# Editing a minibinder against 6-carboxy-5,6,7,8-tetrahydropterin synthase

The target is 6-carboxy-5,6,7,8-tetrahydropterin synthase from Pseudomonadota.

Target sequence: MTLSITKEFRFDAAHFLPTAPKGHPNSRMHGHSFTAAVTLAGAPDPAKGWIRDFADVDAAVADLRARLDHHLLNEIKGLELPTLERLARFIFDELKGALPEIAYVTVSRHSLGESATYRRA

Starting binder: REFYPAPDAPPGRYYDVDDDKSPYAVLLMPYPEDGKWGVLVYDKEKKKSRQEKLDTLEDAKEFADEVLDQ

Co-folded model of the target and the binder:
């Protein structure tokens, strides 16, 4: 039986889709409010009782959020075509080093009822 | 010049202008923690952005107008 914990963080960012046809609404820069939900899974440490200290999760998330919030996502290496799917994978990949327990990431645009989830292959 | 909420953002939070006659696009985004406003300016020719942080929405709109009037 595997337990999980989740930390959410929110950020506002601009993006556009370079592959959209000229004149398409997605070819124009626009902004979204995003919520990222980062889920870690595993057996809790028998002595401490947690899968991972939330303080460590908070620190890793805060560093990544500072790189995303109020930025144009297209200028971030790895997000030149910033679809919701690619953003979910990007967040997963950026956090995996500090948080090897990471199981999946869901990124949502709640105002639109849209989300994407990336799980390790 | 009209500033209106972006269609894909929470109502009343973002203002964007993409004037086909301007080499720039602008997006105004609030900083909820201190009530200030970011203006993201995208240079369509150079394909690069820059940012300014201003005290009020009115200041942000004025800055955006100055950029778009270049």
């Amino acid at each position: 039986m595997t337990l999980s914990i989740t930390k959410e963080f929110r950020f506002d960012a601009a993006h556009f889709l370079p592959t959209a046809p000229k004149g398409h609404p997605n070819s124009r820069m626009h902004g979204h409010s995003f919520t990222a939900a980062v889920t870690l899974a595993g057996a809790p440490d028998p002595a401490k009782g947690w899968i991972r200290d939330f303080a460590d999760v908070d620190a890793a998330v805060a560093d990544l959020r500072a790189r995303l919030d109020h930025h144009l996502l297209n200028e971030i290496k790895g997000l030149e075509l910033p679809t919701l799917e690619r953003l979910a994978r990007f967040i997963f990949d950026e956090l995996k080093g500090a948080l090897p327990e990471i199981a999946y990431v869901t990124v949502s645009r709640h105002s639109l009822g849209e989300s994407a989830t990336y799980r390790r292959a | 010049r009209e500033f209106y909420p972006a269609p894909d953002a929470p109502p009343g939070r973002y203002y964007d202008v993409d004037d086909d006659k301007s080499p720039y696009a602008v997006l105004l985004m609030p900083y909820p923690e201190d009530g200030k406003w970011g203006v993201l300016v995208y240079d369509k020719e150079k394909k690069k952005s820059r940012q300014e942080k201003l005290d009020t929405l009115e200041d942000a709109k004025e800055f955006a107008d100055e950029v778009l009037d270049q």

All structures here, and all verdicts on whether an edit strengthens, weakens or maintains binding, are computed rather than measured.

## 1. P30L

What happens when P30L replaces a proline in the binder's third strand with leucine?

Prediction: P30L is expected to boost binding. Leu30 keeps the proline's backbone hydrogen bond to target His70, and nearby binder Leu27 gains contact with target His30. Proline is generally an awkward fit for a strand, so leucine may let this one settle better against the target. This candidate becomes the running best.

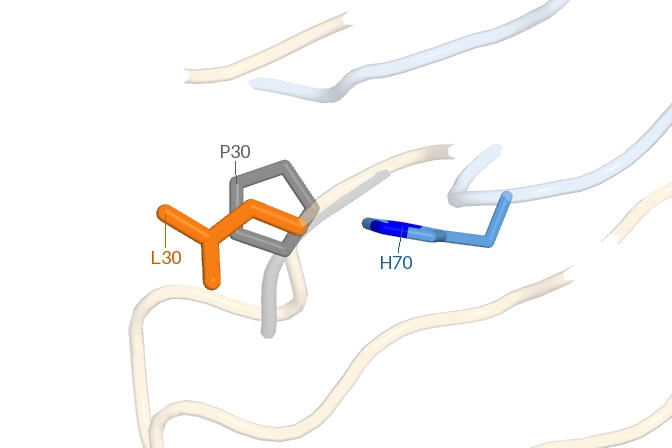
P30L beside target His70, with the old side chain in gray, the new one in orange and the target in blue. Here and below, any dashes link polar atoms that lie close in one sampled model; the description keeps to bonds found in a majority of the models.

## 2. S49K

Binder Ser49, in the fifth strand, hydrogen bonds to target Glu75. How does a positive charge fare here, with S49K?

Prediction: The lysine is predicted to diminish binding. It keeps the backbone bond to Glu75, trades serine's side-chain hydrogen bond for a salt bridge, and rests against target Leu72 and Glu75. Meanwhile, binder Leu40 loses contact with target Met29. The charge pair may not make up for the disturbance caused by a longer side chain, and Ser49 stays.

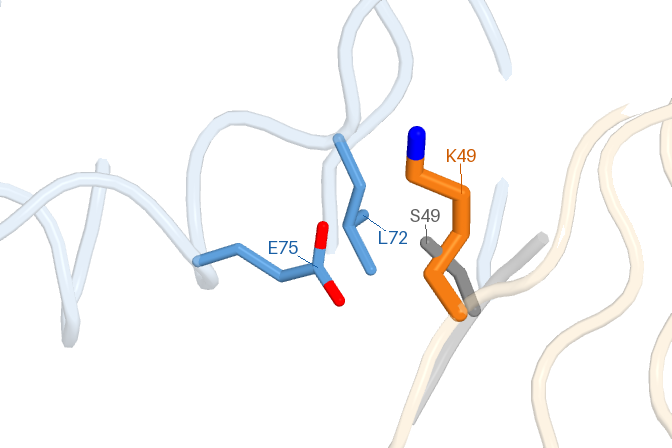
S49K with target Leu72 and Glu75.

## 3. Y31Q

In the third strand, binder Tyr31 lies against target His70. What does Y31Q do?

Prediction: Computed binding diminishes sharply. Gln31 still touches His70, so the contacts alone do not explain the drop. One possibility is that a flat aromatic ring offers the histidine a better surface than a flexible amide does. The running best keeps its tyrosine.

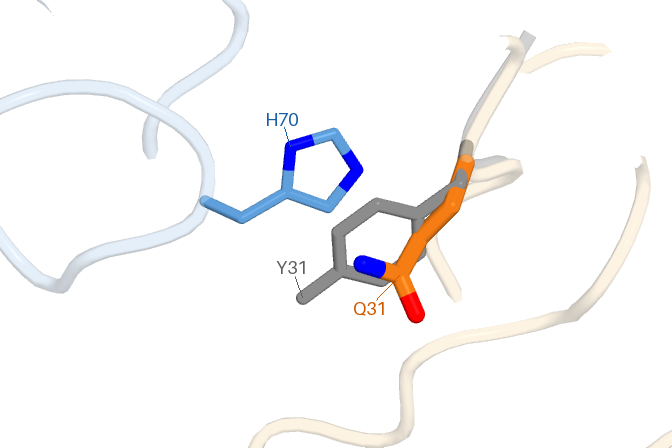
Y31Q next to target His70.

## 4. S49N

How does the binder respond to S49N, which puts a neutral amide at position 49?

Prediction: This edit is expected to diminish binding. Asn49 contacts target Leu72 and Glu75 and retains the backbone bond to Glu75, but the side-chain hydrogen bond is gone. As with lysine, binder Leu40 parts from target Met29. Both results suggest that serine's small hydroxyl suits this spot, and the edit is dropped.

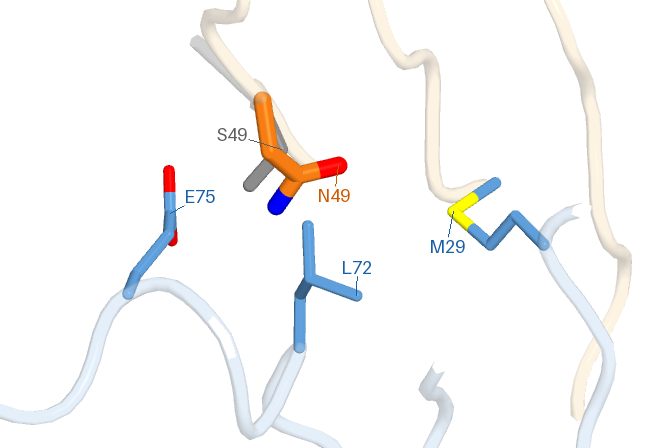
S49N among target Met29, Leu72 and Glu75.

## 5. Y31T

Threonine is generally comfortable in strands. What follows when Y31T places one in the binder's third?

Prediction: Modelled binding diminishes. The short Thr31 hardly reaches target His70, where tyrosine made full contact, and binder Tyr14 loses its hydrogen bond to the backbone of target Ser33. Threonine's strand preference may be why it costs less than glutamine, but neither matches the ring. Tyr31 remains.

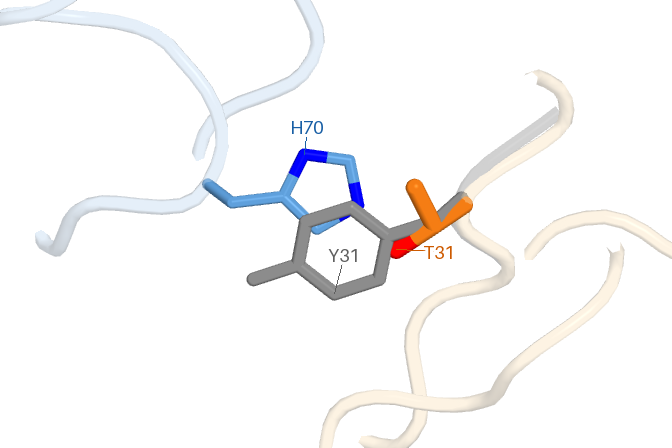
Y31T alongside target His70.

## 6. M29Y

Binder Met29, also in the third strand, sits against target Ala13 and His70. What is the effect of M29Y?

Prediction: Binding is predicted to stay about the same. Tyr29 still contacts His70 and adds a hydrogen bond to its backbone, but gives up Ala13. Binder Tyr14 exchanges its hydrogen bonds to target Asp12 and Ser33 for one to the backbone of target Ala13, while binder Asp19 gains a salt bridge with target Arg28. Gains and losses appear to cancel, and the running best keeps methionine.

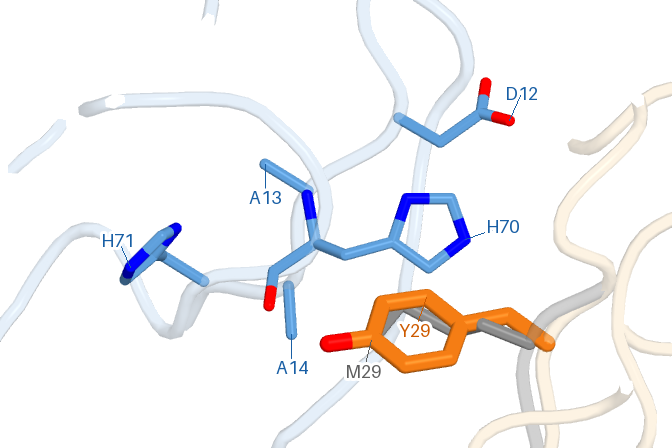
M29Y with target Asp12, Ala13, Ala14, His70 and His71.

## 7. L40S

From the fourth strand, binder Leu40 meets target Met29 and Leu72. What if L40S makes it small and polar?

Prediction: Serine here is predicted to diminish binding. It still touches target Met29 but no longer reaches target Leu72. Binder Ser49 picks up contact with Leu72, which apparently cannot replace leucine's cover of this hydrophobic patch. Leu40 is retained.

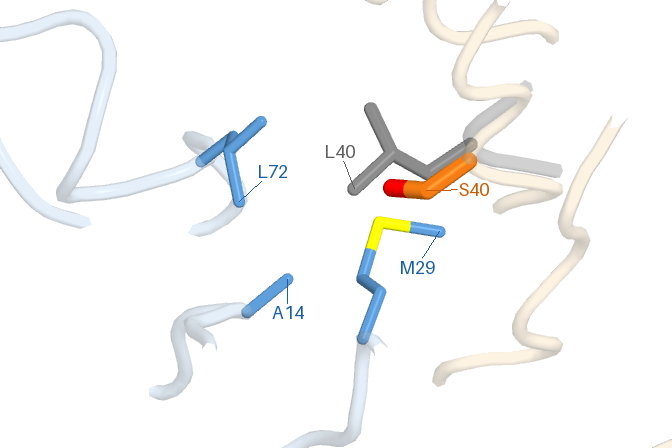
L40S near target Ala14, Met29 and Leu72.

## 8. L40W

And if L40W gives the same binder position a large aromatic side chain?

Prediction: L40W is expected to diminish binding greatly. Trp40 contacts target Met29 and His70 but, like serine, loses target Leu72. Binder Met29 gains contact with target Asp12 and Ala14, while binder Gln51 loses its hydrogen bond to the His70 backbone. The bulky ring probably shifts its neighbours in a space better sized for leucine, which stays.

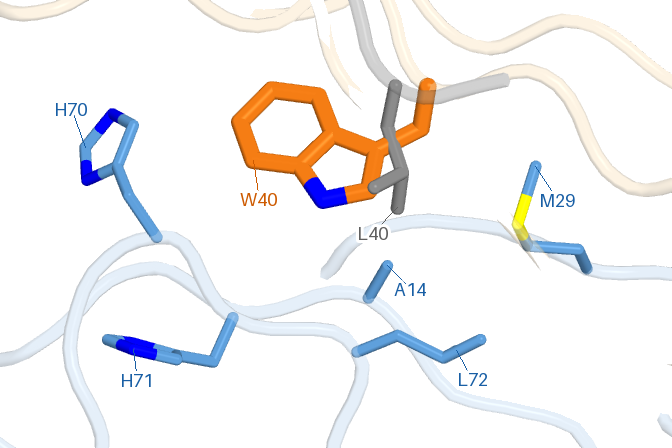
L40W amid target Ala14, Met29, His70, His71 and Leu72.

## 9. Y14N

Binder Tyr14, in the second strand, engages target Asp12 and the stretch from Gly31 to Ser33. What comes of shortening it with Y14N?

Prediction: The edit is predicted to boost binding. Tyrosine hydrogen bonds to target Asp12, His32 and Ser33, whereas Asn14 only grazes target Asp12, Gly31 and His32. Elsewhere, binder Asp19 and Asp20 form salt bridges with target Arg28, and binder Ser49 gains contact with target Leu72. Removing the ring may let the whole binder seat better, so a well-connected residue is not always the best choice. Y14N joins P30L in the running best.

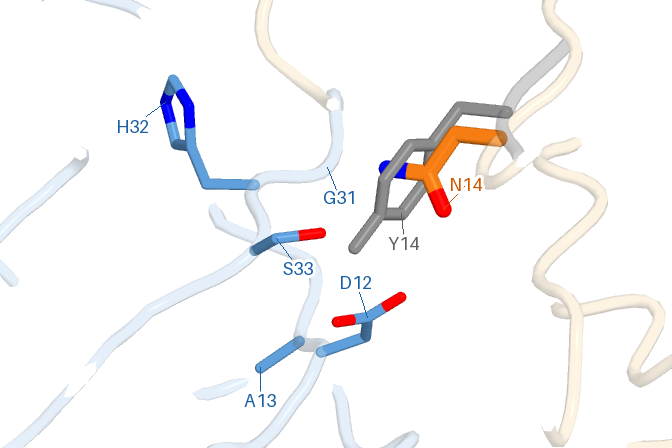
Y14N facing target Asp12, Ala13, Gly31, His32 and Ser33.

## 10. D16N

Further along the second strand, binder Asp16 forms a salt bridge with target Arg28. How does its neutral counterpart do in D16N?

Prediction: Computed binding diminishes. Asn16 loses the bridge and merely brushes target Met29, His30 and Gly31. Binder Asp18 takes over from Asp19 in pairing with Arg28, among other shifts. Less negative charge near that arginine is a plausible cause, and the edit is not kept.

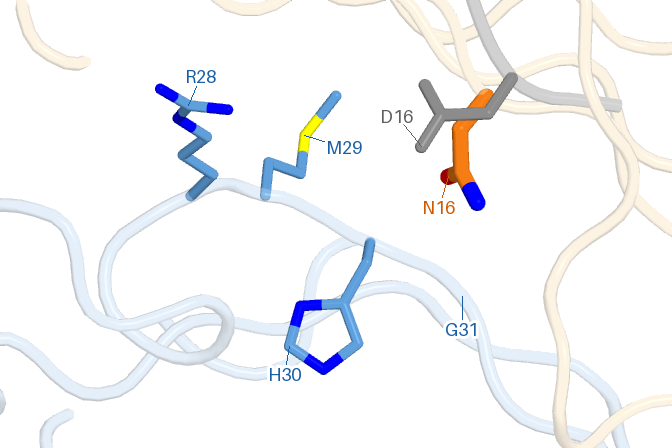
D16N with target Arg28, Met29, His30 and Gly31.

## 11. Y42A

Binder Tyr42, in the fourth strand, rests on target Phe16, Met29 and Leu72. What happens when Y42A trims it to a methyl group?

Prediction: Binding is expected to diminish steeply. Ala42 touches only target Met29, losing Phe16 and Leu72. Farther away, binder Pro10 leaves target Ser33 and binder Asp19 loses its bridge to target Arg28. The ring seems to anchor the binder by spanning a hydrophobic patch too wide for alanine. The running best is unchanged.

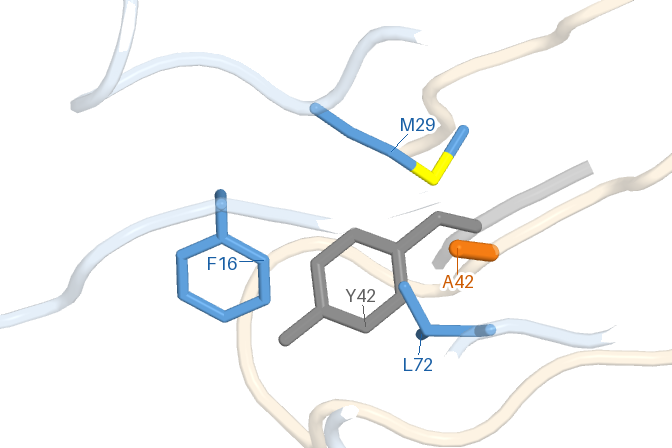
Y42A opposite target Phe16, Met29 and Leu72.

## 12. S49Y

S49Y keeps a hydroxyl at binder position 49 but mounts it on a ring. Which way does binding go?

Prediction: Tyrosine is predicted to diminish binding severely. It lies against target His71, Leu72 and Glu75, yet forfeits serine's backbone and side-chain hydrogen bonds to Glu75. Binder Asp16 and Asp19 also lose their salt bridges to target Arg28. As with lysine and asparagine, a larger side chain seems a poor exchange for serine's close polar fit, so Ser49 stays.

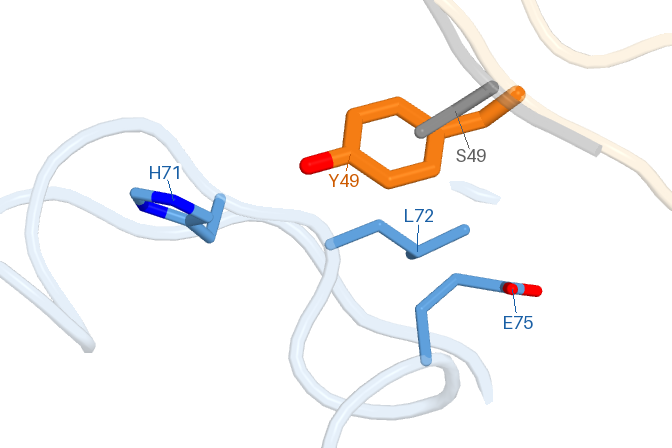
S49Y beside target His71, Leu72 and Glu75.

## 13. D16E

What does D16E do by lengthening the binder's side chain at position 16 while keeping its charge?

Prediction: Modelled binding gets a boost. Glu16 gives up the salt bridge to target Arg28 and only skims target His30. Binder Pro10 gains contact with target Ser111, while binder Asp8 and Ala25 lose contact with target Leu112 and Met29, respectively. These changes do not readily explain the gain. Since asparagine also loses the bridge and fares worse, the negative charge may matter more than that particular pairing. D16E is carried forward.

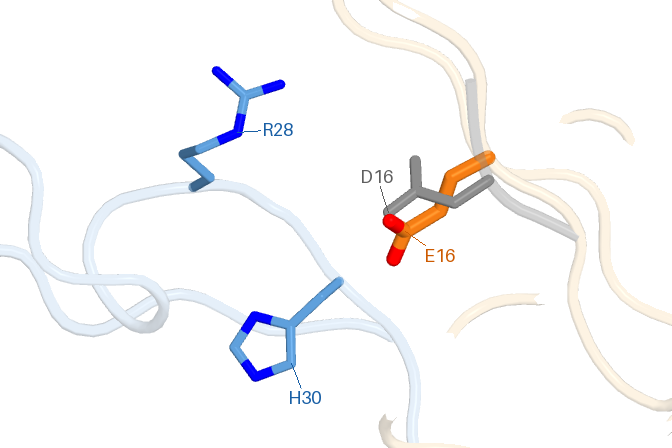
D16E near target Arg28 and His30.

## 14. R13I

Binder Arg13 reaches from a loop toward target Asp12. How does a hydrophobic replacement, R13I, fare?

Prediction: This candidate's predicted binding is greatly diminished. The arginine's salt bridge with Asp12 disappears, and Ile13 has only glancing contact with target Asp12 and Ser33. Binder Pro10 also slips off target Ser111. Leaving the acidic Asp12 without its positive partner is a likely cause, and Arg13 is kept.

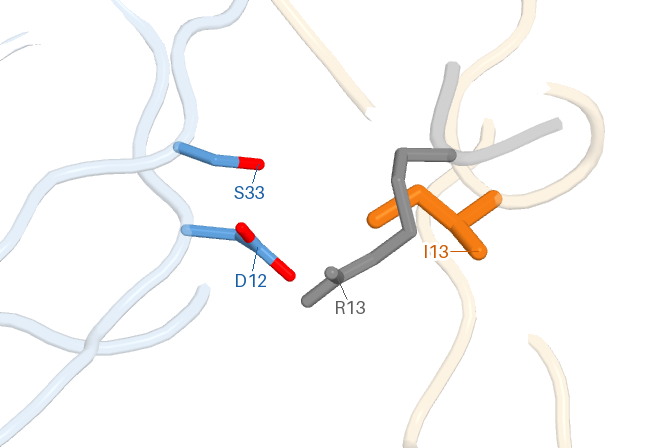
R13I with target Asp12 and Ser33.

## 15. N14D

N14D turns an amide in the binder's second strand into an acid of similar shape. What is the result?

Prediction: The acid is expected to diminish binding strongly. Whereas Asn14 lightly touches target Gly31 and His32, Asp14 puts a negative charge close to target Asp12. Repulsion probably accounts for the loss, and perhaps for the accompanying shifts at binder Asp8 and Pro10. The running best retains Asn14.

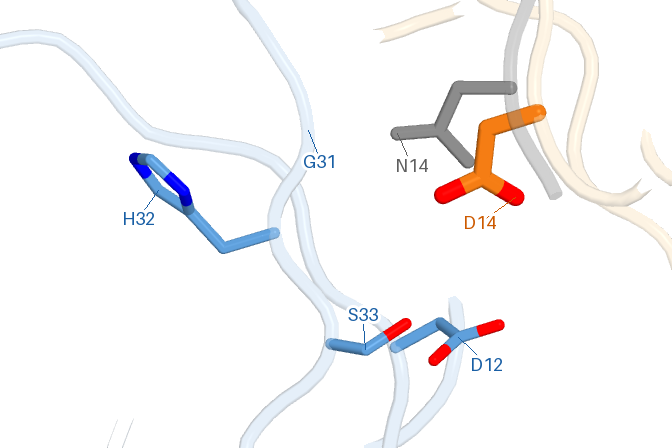
N14D facing target Asp12, Gly31, His32 and Ser33.

## 16. M29N

What happens when M29N swaps the methionine in the binder's third strand for a shorter, polar residue?

Prediction: M29N is predicted to diminish binding by a wide margin. Asn29 keeps touching target His70 and adds backbone and side-chain hydrogen bonds to it, but loses target Ala13. Contacts at binder Asp8 and Pro10 rearrange too. Tyrosine also gave up Ala13, at no evident cost on an earlier running best, so the need here may be for a sizeable, largely nonpolar side chain. Methionine stays.

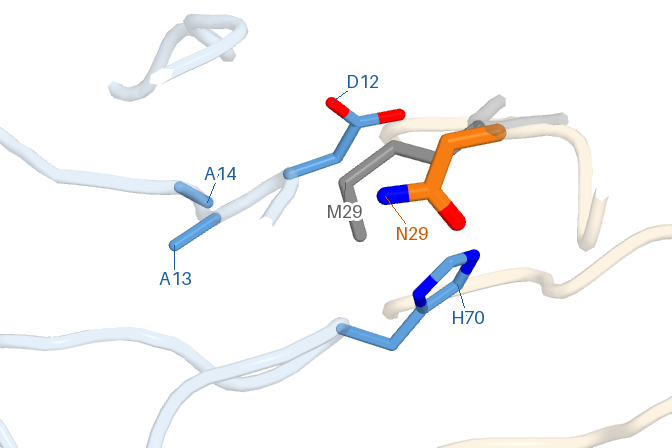
M29N among target Asp12, Ala13, Ala14 and His70.

## What this target wants from a binder

The best design overall is P30L+Y14N+D16E. Together these edits are predicted to boost binding greatly over the start, and the interface is modelled with confidence.

Final binder: REFYPAPDAPPGRNYEVDDDKSPYAVLLMLYPEDGKWGVLVYDKEKKKSRQEKLDTLEDAKEFADEVLDQ

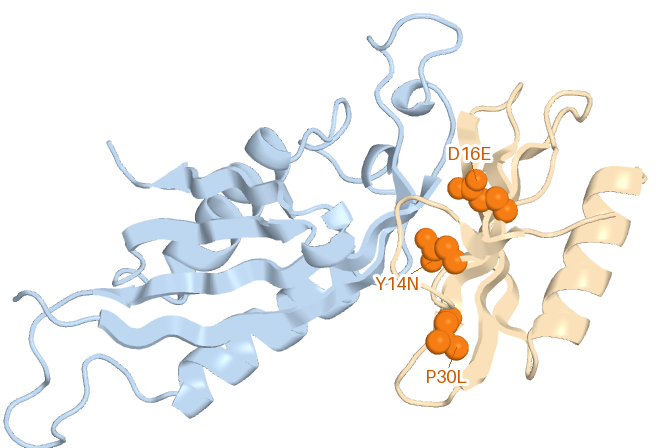
The whole final complex, with the target in pale blue, the binder in pale orange and the side chains of P30L+Y14N+D16E as orange spheres.

The predictions favor well-fitted hydrophobic cover for target Phe16, Met29 and Leu72. The binder supplies it with a broad ring at position 42 and a medium-sized leucine at 40. Shrinking either is disfavored, as is tryptophan at 40.

Around target His70, they favor an aromatic ring at binder position 31, a substantial side chain such as methionine or tyrosine at 29, and leucine over proline at 30, with binder Gln51 bonding to the target backbone. Smaller polar residues at 29 and 31 are best avoided, even when they add hydrogen bonds. Opposite target Glu75, binder Ser49 outperforms each larger residue tried.

Charge preferences are local. Near target Asp12, the predictions favor the binder's positive Arg13 and a compact, neutral Asn14, with no acid at 14. Near target Arg28, they favor an acidic binder surface, with Asp19 and Asp20 forming salt bridges and glutamate at position 16. Throughout, suitable size and charge are a better guide to predicted binding than added contacts alone.